# Designing a minibinder for a CinA C-terminal domain-containing protein from Nitrospirota

Target sequence: METAELELIRKIHGIFKSKNLRLSLAESCTAGFISSLIVHLPGASDFFDSSVVCYSLISKEKLLGVGKSILKRYGTISEETAKAMAEGVRLRTKTDFALSITGNLGPEPIEDKKTGLVFIAVSFEGGIESKGMIFEGSRDEIKLSASAAALEFLYGVVSVWG

Starting binder sequence: SKEEKLKKLREKVYEERGKALAELYELLDEYYDYKEENADDESPEVKRKLAEMMEKIVAAEKEVRELEREYRRRFIEIKR

In silico complex, binder last:
Amino acid sequence: METAELELIRKIHGIFKSKNLRLSLAESCTAGFISSLIVHLPGASDFFDSSVVCYSLISKEKLLGVGKSILKRYGTISEETAKAMAEGVRLRTKTDFALSITGNLGPEPIEDKKTGLVFIAVSFEGGIESKGMIFEGSRDEIKLSASAAALEFLYGVVSVWG
Amino acid sequence: SKEEKLKKLREKVYEERGKALAELYELLDEYYDYKEENADDESPEVKRKLAEMMEKIVAAEKEVRELEREYRRRFIEIKR
């Protein structure tokens, strides 16, 4: 694990602990990778509640309550679905913040969406933030870049909160 | 105080956005239920109804986005 990634993880641990906040995750394309990064450092149990890996279309509905009509209208790779995933896991886990990620790691387009298109969202009481990005590279490179971007986005949102 | 203003903003946005989002989801459910019930019907009446429902969906999507944008703007003003 790179030194820059470790520093970002330490910042995530620090800000959640110092503000006494709890975190949950909803991962699709990253399949638990972000969760693994968070628990890489000891002490995650102080703030990290849980993660849901909702890899399939159906699991987004069954596990997180992302409605069928939302998935039909926007697809599995969309800003709207990322927002619904984050809100769904936050409400179910009763955490202060939730981070979601869904996207196309490639190599082929999915839902007529280009390879490397990724959406992330952060849900919190009274608010939602989201971002769409396109990453280059192999599946692994896209996963790594998107995961780092998701954690940076989470940190930025929490930093200005409250 | 900033904390009190932020709490009131979060409470207002949660209620207003929640209502707008629920309306959007209900319109989406109605649209896809109607579309599936009439999947084999090519009549102008069904096509007009689907178009009318989609116009309401697009308007509801816009309302949700405007509320989210308004929240972000006001949040930034309070934090300044």
């Amino acid at each position: 694990m790179e030194t820059a990634e470790l520093e970002l993880i330490r910042k995530i641990h620090g800000i959640f602990k110092s503000k006494n906040l709890r975190l949950s995750l909803a991962e699709s394309c990253t399949a638990g990778f972000i969760s693994s990064l968070i628990v890489h450092l000891p002490g995650a149990s102080d703030f990290f509640d849980s993660s849901v890996v909702c890899y399939s279309l159906i699991s987004k509905e069954k596990l997180l309550g992302v409605g069928k009509s939302i998935l039909k209208r926007y697809g599995t790779i969309s800003e709207e679905t990322a927002k619904a995933m984050a809100e769904g896991v936050r409400l179910r886990t009763k955490t202060d913040f939730a981070l979601s990620i869904t996207g196309n790691l490639g190599p082929e387009p999915i839902e007529d969406k280009k390879t490397g298109l990724v959406f992330i969202a952060v849900s919190f009481e009274g608010g939602i933030e989201s971002k769409g990005m396109i990453f280059e590279g192999s599946r692994d490179e896209i996963k790594l870049s998107a995961s780092a971007a998701a954690l940076e986005f989470l940190y930025g949102v929490v930093s200005v909160w409250g | 105080s900033k904390e009190e203003k932020l709490k009131k903003l979060r409470e207002k946005v949660y209620e207003e956005r929640g209502k707008a989002l629920a309306e959007l989801y209900e319109l989406l459910d109605e649209y896809y239920d109607y579309k599936e019930e009439n999947a084999d019907d090519e009549s102008p009446e069904v096509k007009r109804k689907l178009a009318e429902m989609m116009e309401k969906i697009v308007a509801a999507e816009k309302e949700v986005r405007e509320l989210e944008r308004e929240y972000r703007r006001r949040f930034i003003e309070i934090k300044r």

All structures and binding effects here are predicted by computation, not measured at the bench.

## 1. p.Tyr32Phe and p.Tyr71Phe

Is the p.Tyr32Phe plus p.Tyr71Phe variant predicted to lose affinity against the baseline, the best design so far?

Yes, predicted affinity falls sharply. Tyr32, in the binder's first helix, rests against target Ser69, Lys72 and Arg73, while Tyr71, in its second, covers target Phe124, Gly126 and Gly127. Each replacement keeps the ring but removes a hydroxyl. No reliable complex emerges, and neither can be blamed separately. The starting design remains the baseline.

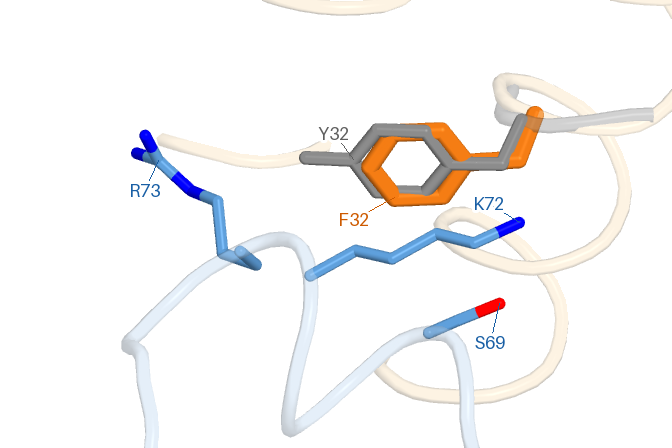
p.Tyr32Phe overlaid on the baseline pose near target Ser69, Lys72 and Arg73, with the old side chain gray, the new one orange and target residues blue. Each close-up shows one of several predicted models, with close polar atoms joined by dashes; the discussion ignores those that don't recur across predictions.

## 2. p.Arg17Gln and p.Leu28Arg

If we make p.Arg17Gln and p.Leu28Arg, do we lose predicted affinity?

Yes, a great deal. In the binder's first helix, Arg17 forms a salt bridge with target Glu87 and leans on Ile128, and Leu28 lies against target Arg73. The variant has no dependable pose. Losing the bridge or setting one arginine beside another could each be responsible, and both replacements are dropped.

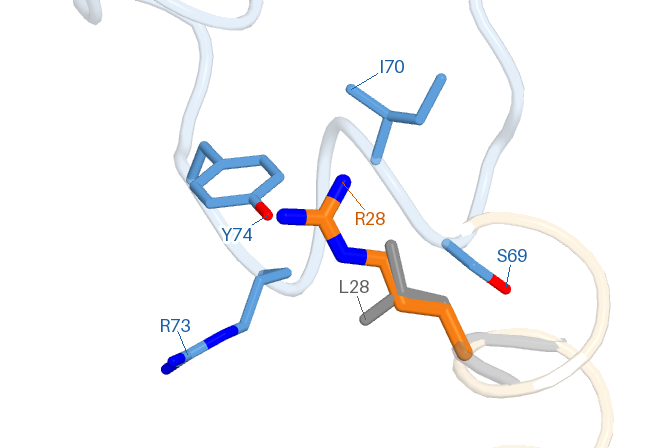
p.Leu28Arg overlaid on the baseline pose near target Ser69, Ile70, Arg73 and Tyr74.

## 3. p.Arg10Asn

Is the p.Arg10Asn variant predicted to bind better than the baseline, worse, or the same?

Much worse, by prediction. Arg10, early in the binder's first helix, reaches Gly126 in a target loop. Asparagine is shorter and uncharged, so it may fail to span the gap. With no trustworthy pose, that remains an inference. Arg10 stays.

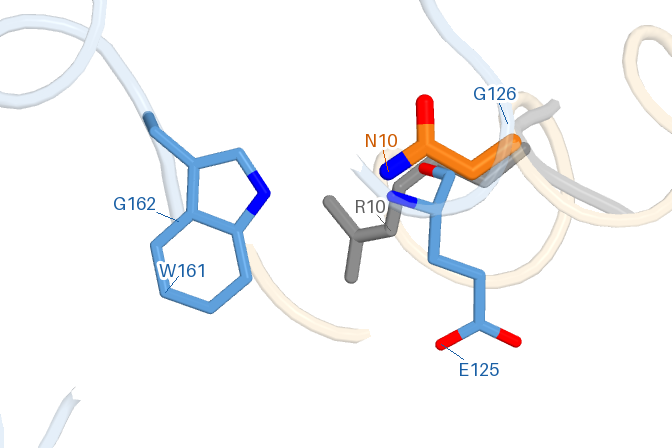
p.Arg10Asn overlaid on the baseline pose near target Glu125, Gly126 and Trp161.

## 4. p.Leu21Tyr

What is the predicted consequence of p.Leu21Tyr for target engagement?

Probably far weaker engagement. Leu21, midway along the binder's first helix, only grazes target Glu87, and the tyrosine variant finds no convincing placement. So light a contact does not explain the loss, though a bulky ring might crowd the neighboring salt bridge from binder Arg17. Leucine is kept.

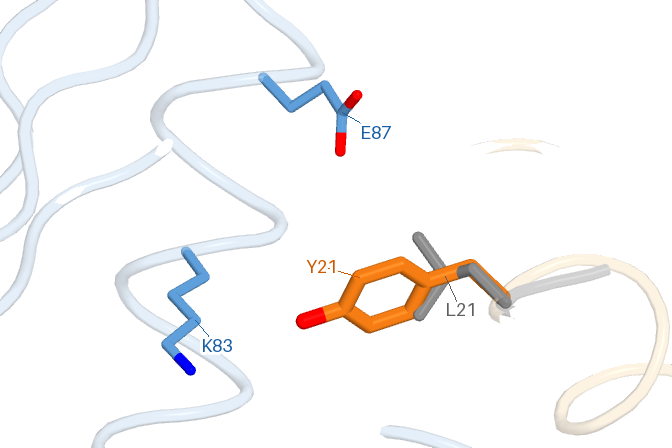
p.Leu21Tyr overlaid on the baseline pose near target Lys83 and Glu87.

## 5. p.Ile57Val

Is p.Ile57Val expected to be affinity-enhancing or affinity-reducing?

It is expected to be neither. Ile57, in the binder's second helix, just brushes target Arg73, and valine does the same. Trimming one carbon from this marginal contact seems to matter little. The baseline is unchanged.

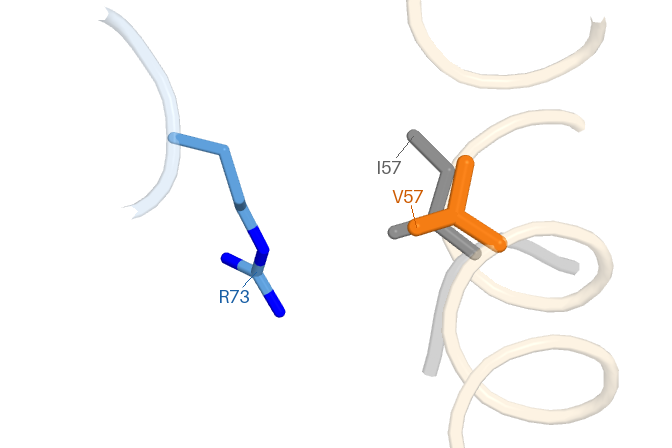
p.Ile57Val beside target Arg73.

## 6. p.Arg72His

Would you categorize p.Arg72His as affinity-enhancing, affinity-reducing or affinity-neutral in prediction?

Strongly affinity-reducing, as modelled. Arg72, in the binder's second helix, pairs with Glu129 on a target strand. Histidine is shorter and mostly uncharged at neutral pH, so it probably cannot sustain that salt bridge. The complex becomes uncertain, and Arg72 is retained.

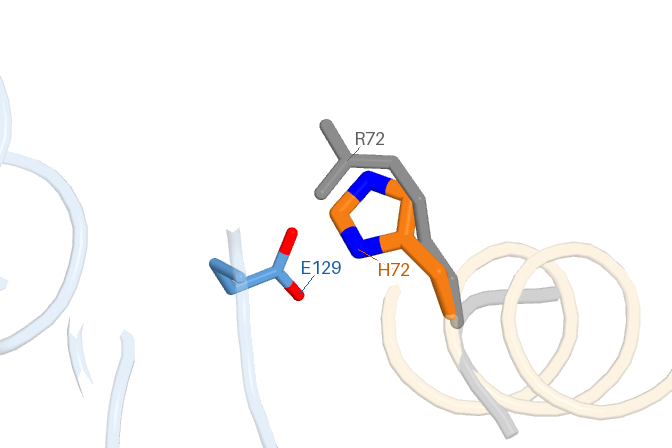
p.Arg72His beside target Glu129.

## 7. p.Val13Ser and p.Tyr71Phe

Is the p.Val13Ser plus p.Tyr71Phe variant predicted to lose affinity for the target?

No, predicted affinity rises greatly. Val13, in the binder's first helix, hardly meets target Gly126, whereas serine nestles against it and hydrogen-bonds to its backbone. Glycine leaves its backbone accessible, which suits a small polar partner. Binder Phe71 keeps the tyrosine's contacts with target Phe124, Gly126 and Gly127 and adds Trp161, a natural neighbor for a nonpolar ring.

Elsewhere, binder Arg10 gains a hydrogen bond to the backbone of target Trp161, and binder Arg72 settles against that tryptophan, while binder Phe75 leaves target Val160. The credit cannot be divided between the replacements, and both enter the new baseline.

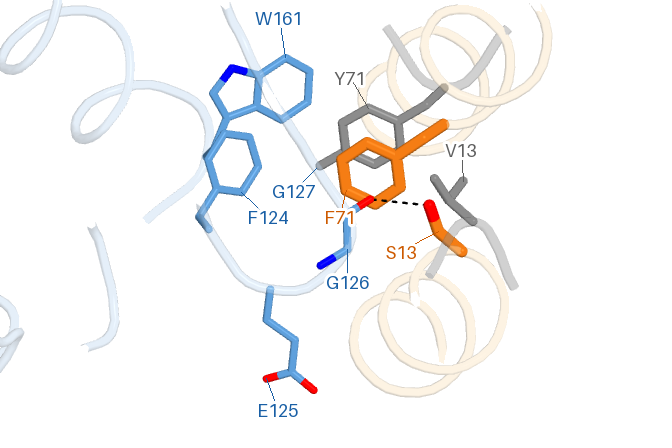
p.Tyr71Phe and p.Val13Ser beside target Phe124, Glu125, Gly126, Gly127 and Trp161.

## 8. p.Tyr32Phe

If we make p.Tyr32Phe alone, do we lose predicted affinity?

Yes, it drops steeply. In this baseline, binder Tyr32 lies along target Ser69, Lys72 and Arg73 and also hydrogen-bonds to the Arg73 backbone. Phenylalanine yields no reliable pose. Since only the hydroxyl differs, that group appears to be an anchor, and its removal may also account for the first variant's result. Tyr32 stays.

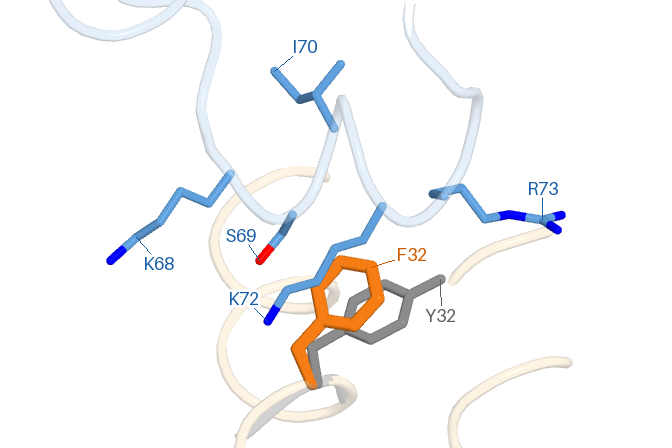
p.Tyr32Phe overlaid on the baseline pose near target Ser69, Lys72 and Arg73.

## 9. p.Arg17Leu

Is the p.Arg17Leu variant predicted to bind better than the baseline, worse, or the same?

Far worse, in the prediction. Leucine could in principle imitate binder Arg17's packing against target Ile128, but not its salt bridge to Glu87. As with the earlier variant carrying glutamine here, no credible complex forms, suggesting a need for length and positive charge. Arginine is kept.

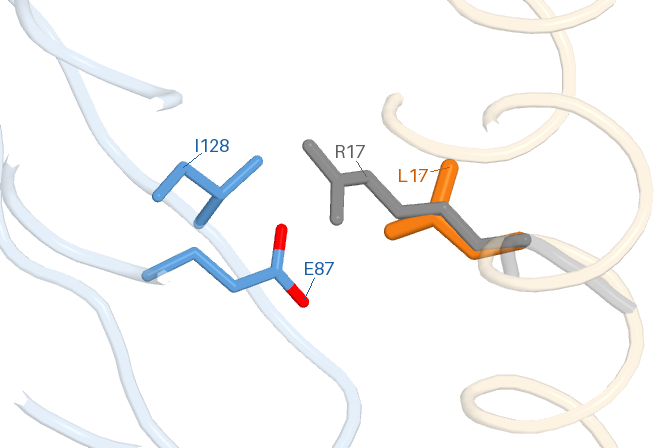
p.Arg17Leu overlaid on the baseline pose near target Glu87 and Ile128.

## 10. p.Tyr14Ala

What is the predicted consequence of p.Tyr14Ala for target engagement?

Probably stronger engagement. Tyr14, in the binder's first helix, only skims target Leu91 and Gly126, and alanine lightly touches Glu125 and Gly126. Binder Arg72 gains a hydrogen bond to the backbone of target Ile128, although binder Glu11 now sits near the like-charged target Glu125. Removing an underused ring may let the binder seat more snugly, and alanine also favors helices. This variant becomes the baseline.

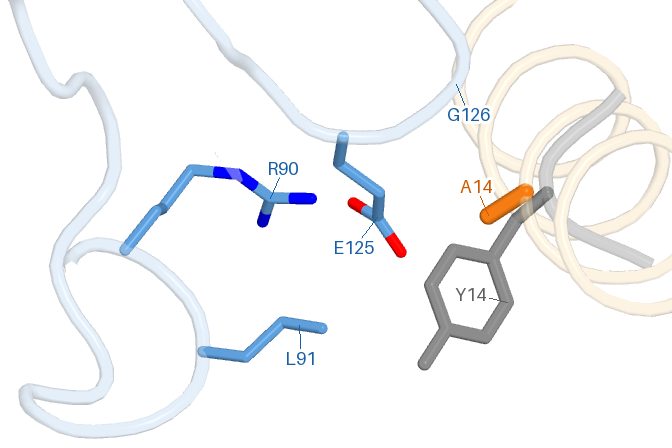
p.Tyr14Ala beside target Arg90, Leu91, Glu125 and Gly126.

## 11. p.Arg10Phe

Is p.Arg10Phe expected to be affinity-enhancing or affinity-reducing?

It is expected to be strongly reducing. Binder Arg10 now rests on target Glu125 and hydrogen-bonds to the Trp161 backbone. A phenyl ring supplies neither a donor nor a charge, and the pose becomes unreliable. Taken with the asparagine result, this suggests that neither polarity nor bulk alone replaces arginine's long, charged reach. Arg10 remains.

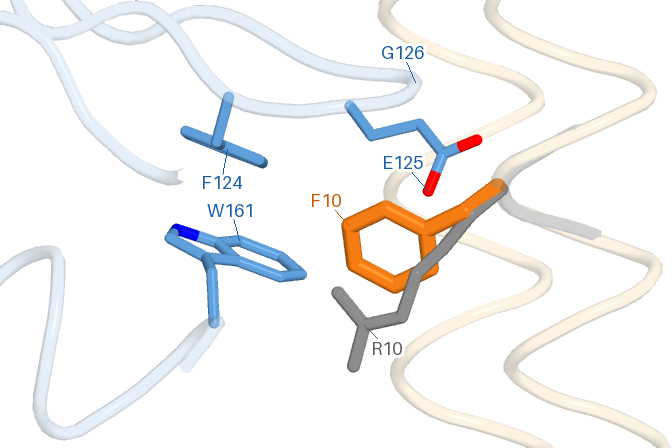
p.Arg10Phe overlaid on the baseline pose near target Phe124, Glu125, Gly126 and Trp161.

## 12. p.Tyr32Phe

On the baseline carrying Ala14, would you categorize p.Tyr32Phe as affinity-enhancing, affinity-reducing or affinity-neutral in prediction?

Strongly affinity-reducing, as computed. Binder Tyr32 packs against target Ser69, Lys72 and Arg73 and bonds to the Arg73 backbone. Phe32 instead lands on target Glu61 and Lys68 in a different pose. The shift supports the inference that the hydroxyl holds this end of the binder in register. The baseline keeps tyrosine.

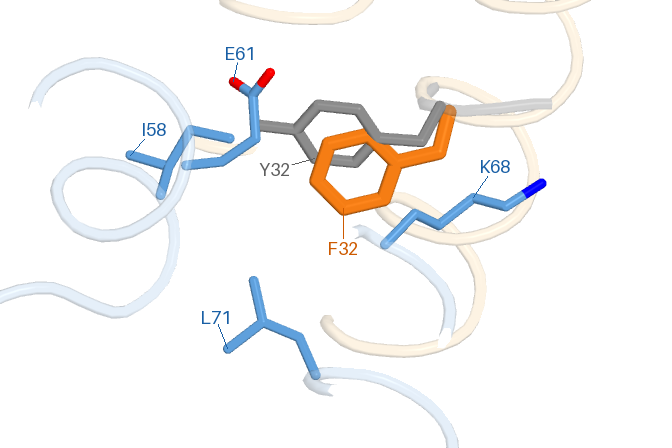
p.Tyr32Phe, with the old binder overlaid on the new pose, near target Ile58, Glu61, Lys68 and Leu71.

## 13. p.Leu24Met and p.Tyr25His

Is the p.Leu24Met plus p.Tyr25His variant predicted to lose affinity for the target?

Yes, predicted affinity is lost. In the binder's first helix, Leu24 grazes target Tyr74, and methionine adds only a faint touch on Ile70. His25 still lies against target Ile70 as Tyr25 does, but binder Tyr32 loses its hydrogen bond to the target Arg73 backbone. A smaller, more polar ring or a more flexible neighbor may unsettle this patch. Their effects cannot be separated, and neither is adopted.

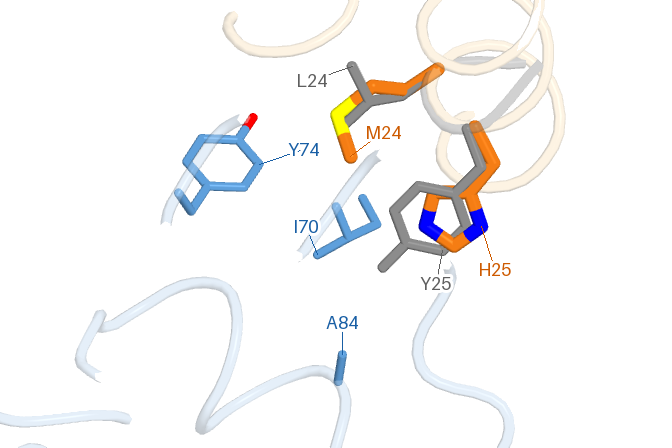
p.Tyr25His and p.Leu24Met beside target Ile70, Tyr74 and Ala84.

## 14. p.Tyr25Asp and p.Phe71Tyr

If we make p.Tyr25Asp and p.Phe71Tyr, do we lose predicted affinity?

Yes, and heavily. Binder Tyr25 covers target Ile70, whereas the short, charged aspartate merely brushes Gly67 and Ile70. Binder Tyr71 retains target Phe124, Gly126 and Gly127 but gives up Phe71's contact with Trp161, and binder Arg10 loses its bond to that tryptophan's backbone. Both patches lose contact, so either replacement could contribute. The baseline stands.

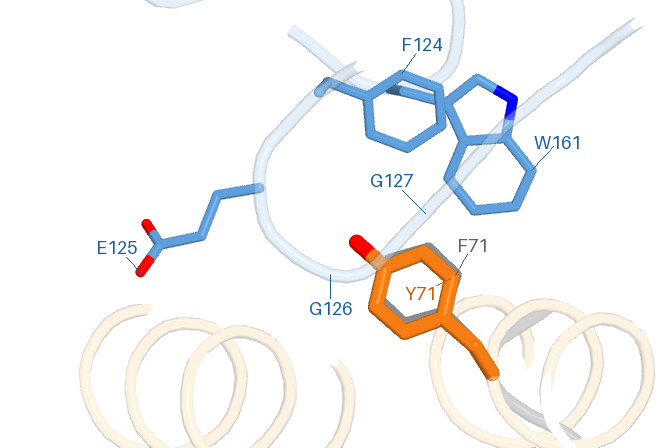
p.Phe71Tyr beside target Phe124, Gly126, Gly127 and Trp161.

## 15. p.Leu28Ser

Is the p.Leu28Ser variant predicted to bind better than the baseline, worse, or the same?

Much worse, as modelled. Binder Leu28 fits against target Ile70 and Arg73, while serine scarcely reaches Ser69. Binder Tyr32 loses its bond to the target Arg73 backbone, and binder Glu61 stops packing against target Tyr74. Leucine's nonpolar bulk seems to brace these neighbors, which also fits the earlier variant with arginine here. Leu28 stays.

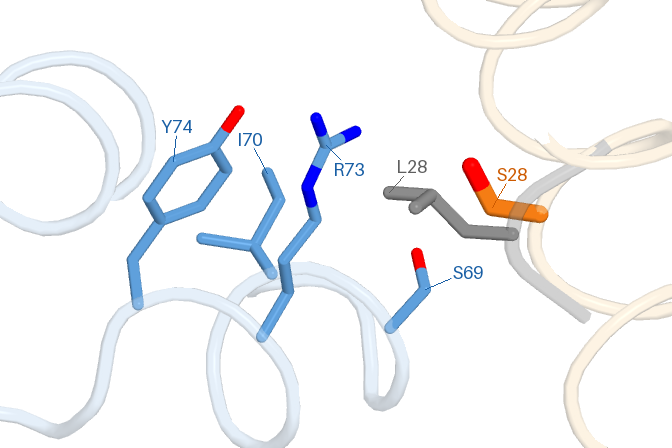
p.Leu28Ser beside target Ser69, Ile70, Arg73 and Tyr74.

## What the predictions favor

The best design carries p.Val13Ser, p.Tyr14Ala and p.Tyr71Phe. It is predicted to bind far better than the start, with a confidently modelled interface.

Final binder sequence: SKEEKLKKLREKSAEERGKALAELYELLDEYYDYKEENADDESPEVKRKLAEMMEKIVAAEKEVRELEREFRRRFIEIKR

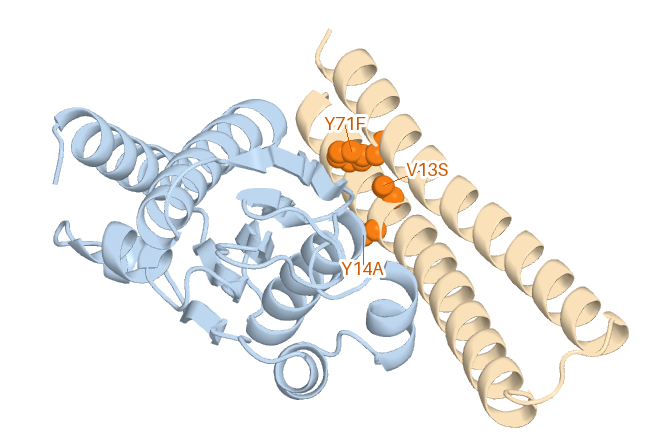
The final complex, with the target pale blue, the binder pale orange and side chains that differ from the start as orange spheres.

At the target helix spanning Ser69 to Tyr74, the predictions favor binder Tyr32 with its hydroxyl intact, a nonpolar leucine at 28 and probably a large aromatic at 25. Binder Asp29, Glu36 and Glu61 supply polar partners for target Ser69, Lys72 and Arg73, respectively, and Met54 adds packing, though none of these is varied here.

Across the rest of the site, they favor long, positively charged side chains: binder Arg17 for target Glu87, Arg72 for Glu129, and Arg10 for Glu125 and the Trp161 backbone. The untested binder Glu68 complements target Lys83. Near target Gly126, small residues fare well, with serine at binder position 13 and alanine at 14. Binder Phe71 and Phe75 offer nonpolar rings to target Trp161, although Phe71's benefit is seen only together with Ser13.

The predictions argue against replacing those arginines with shorter or uncharged residues, removing the Tyr32 hydroxyl, making position 28 small and polar, or putting a bulky ring at 21.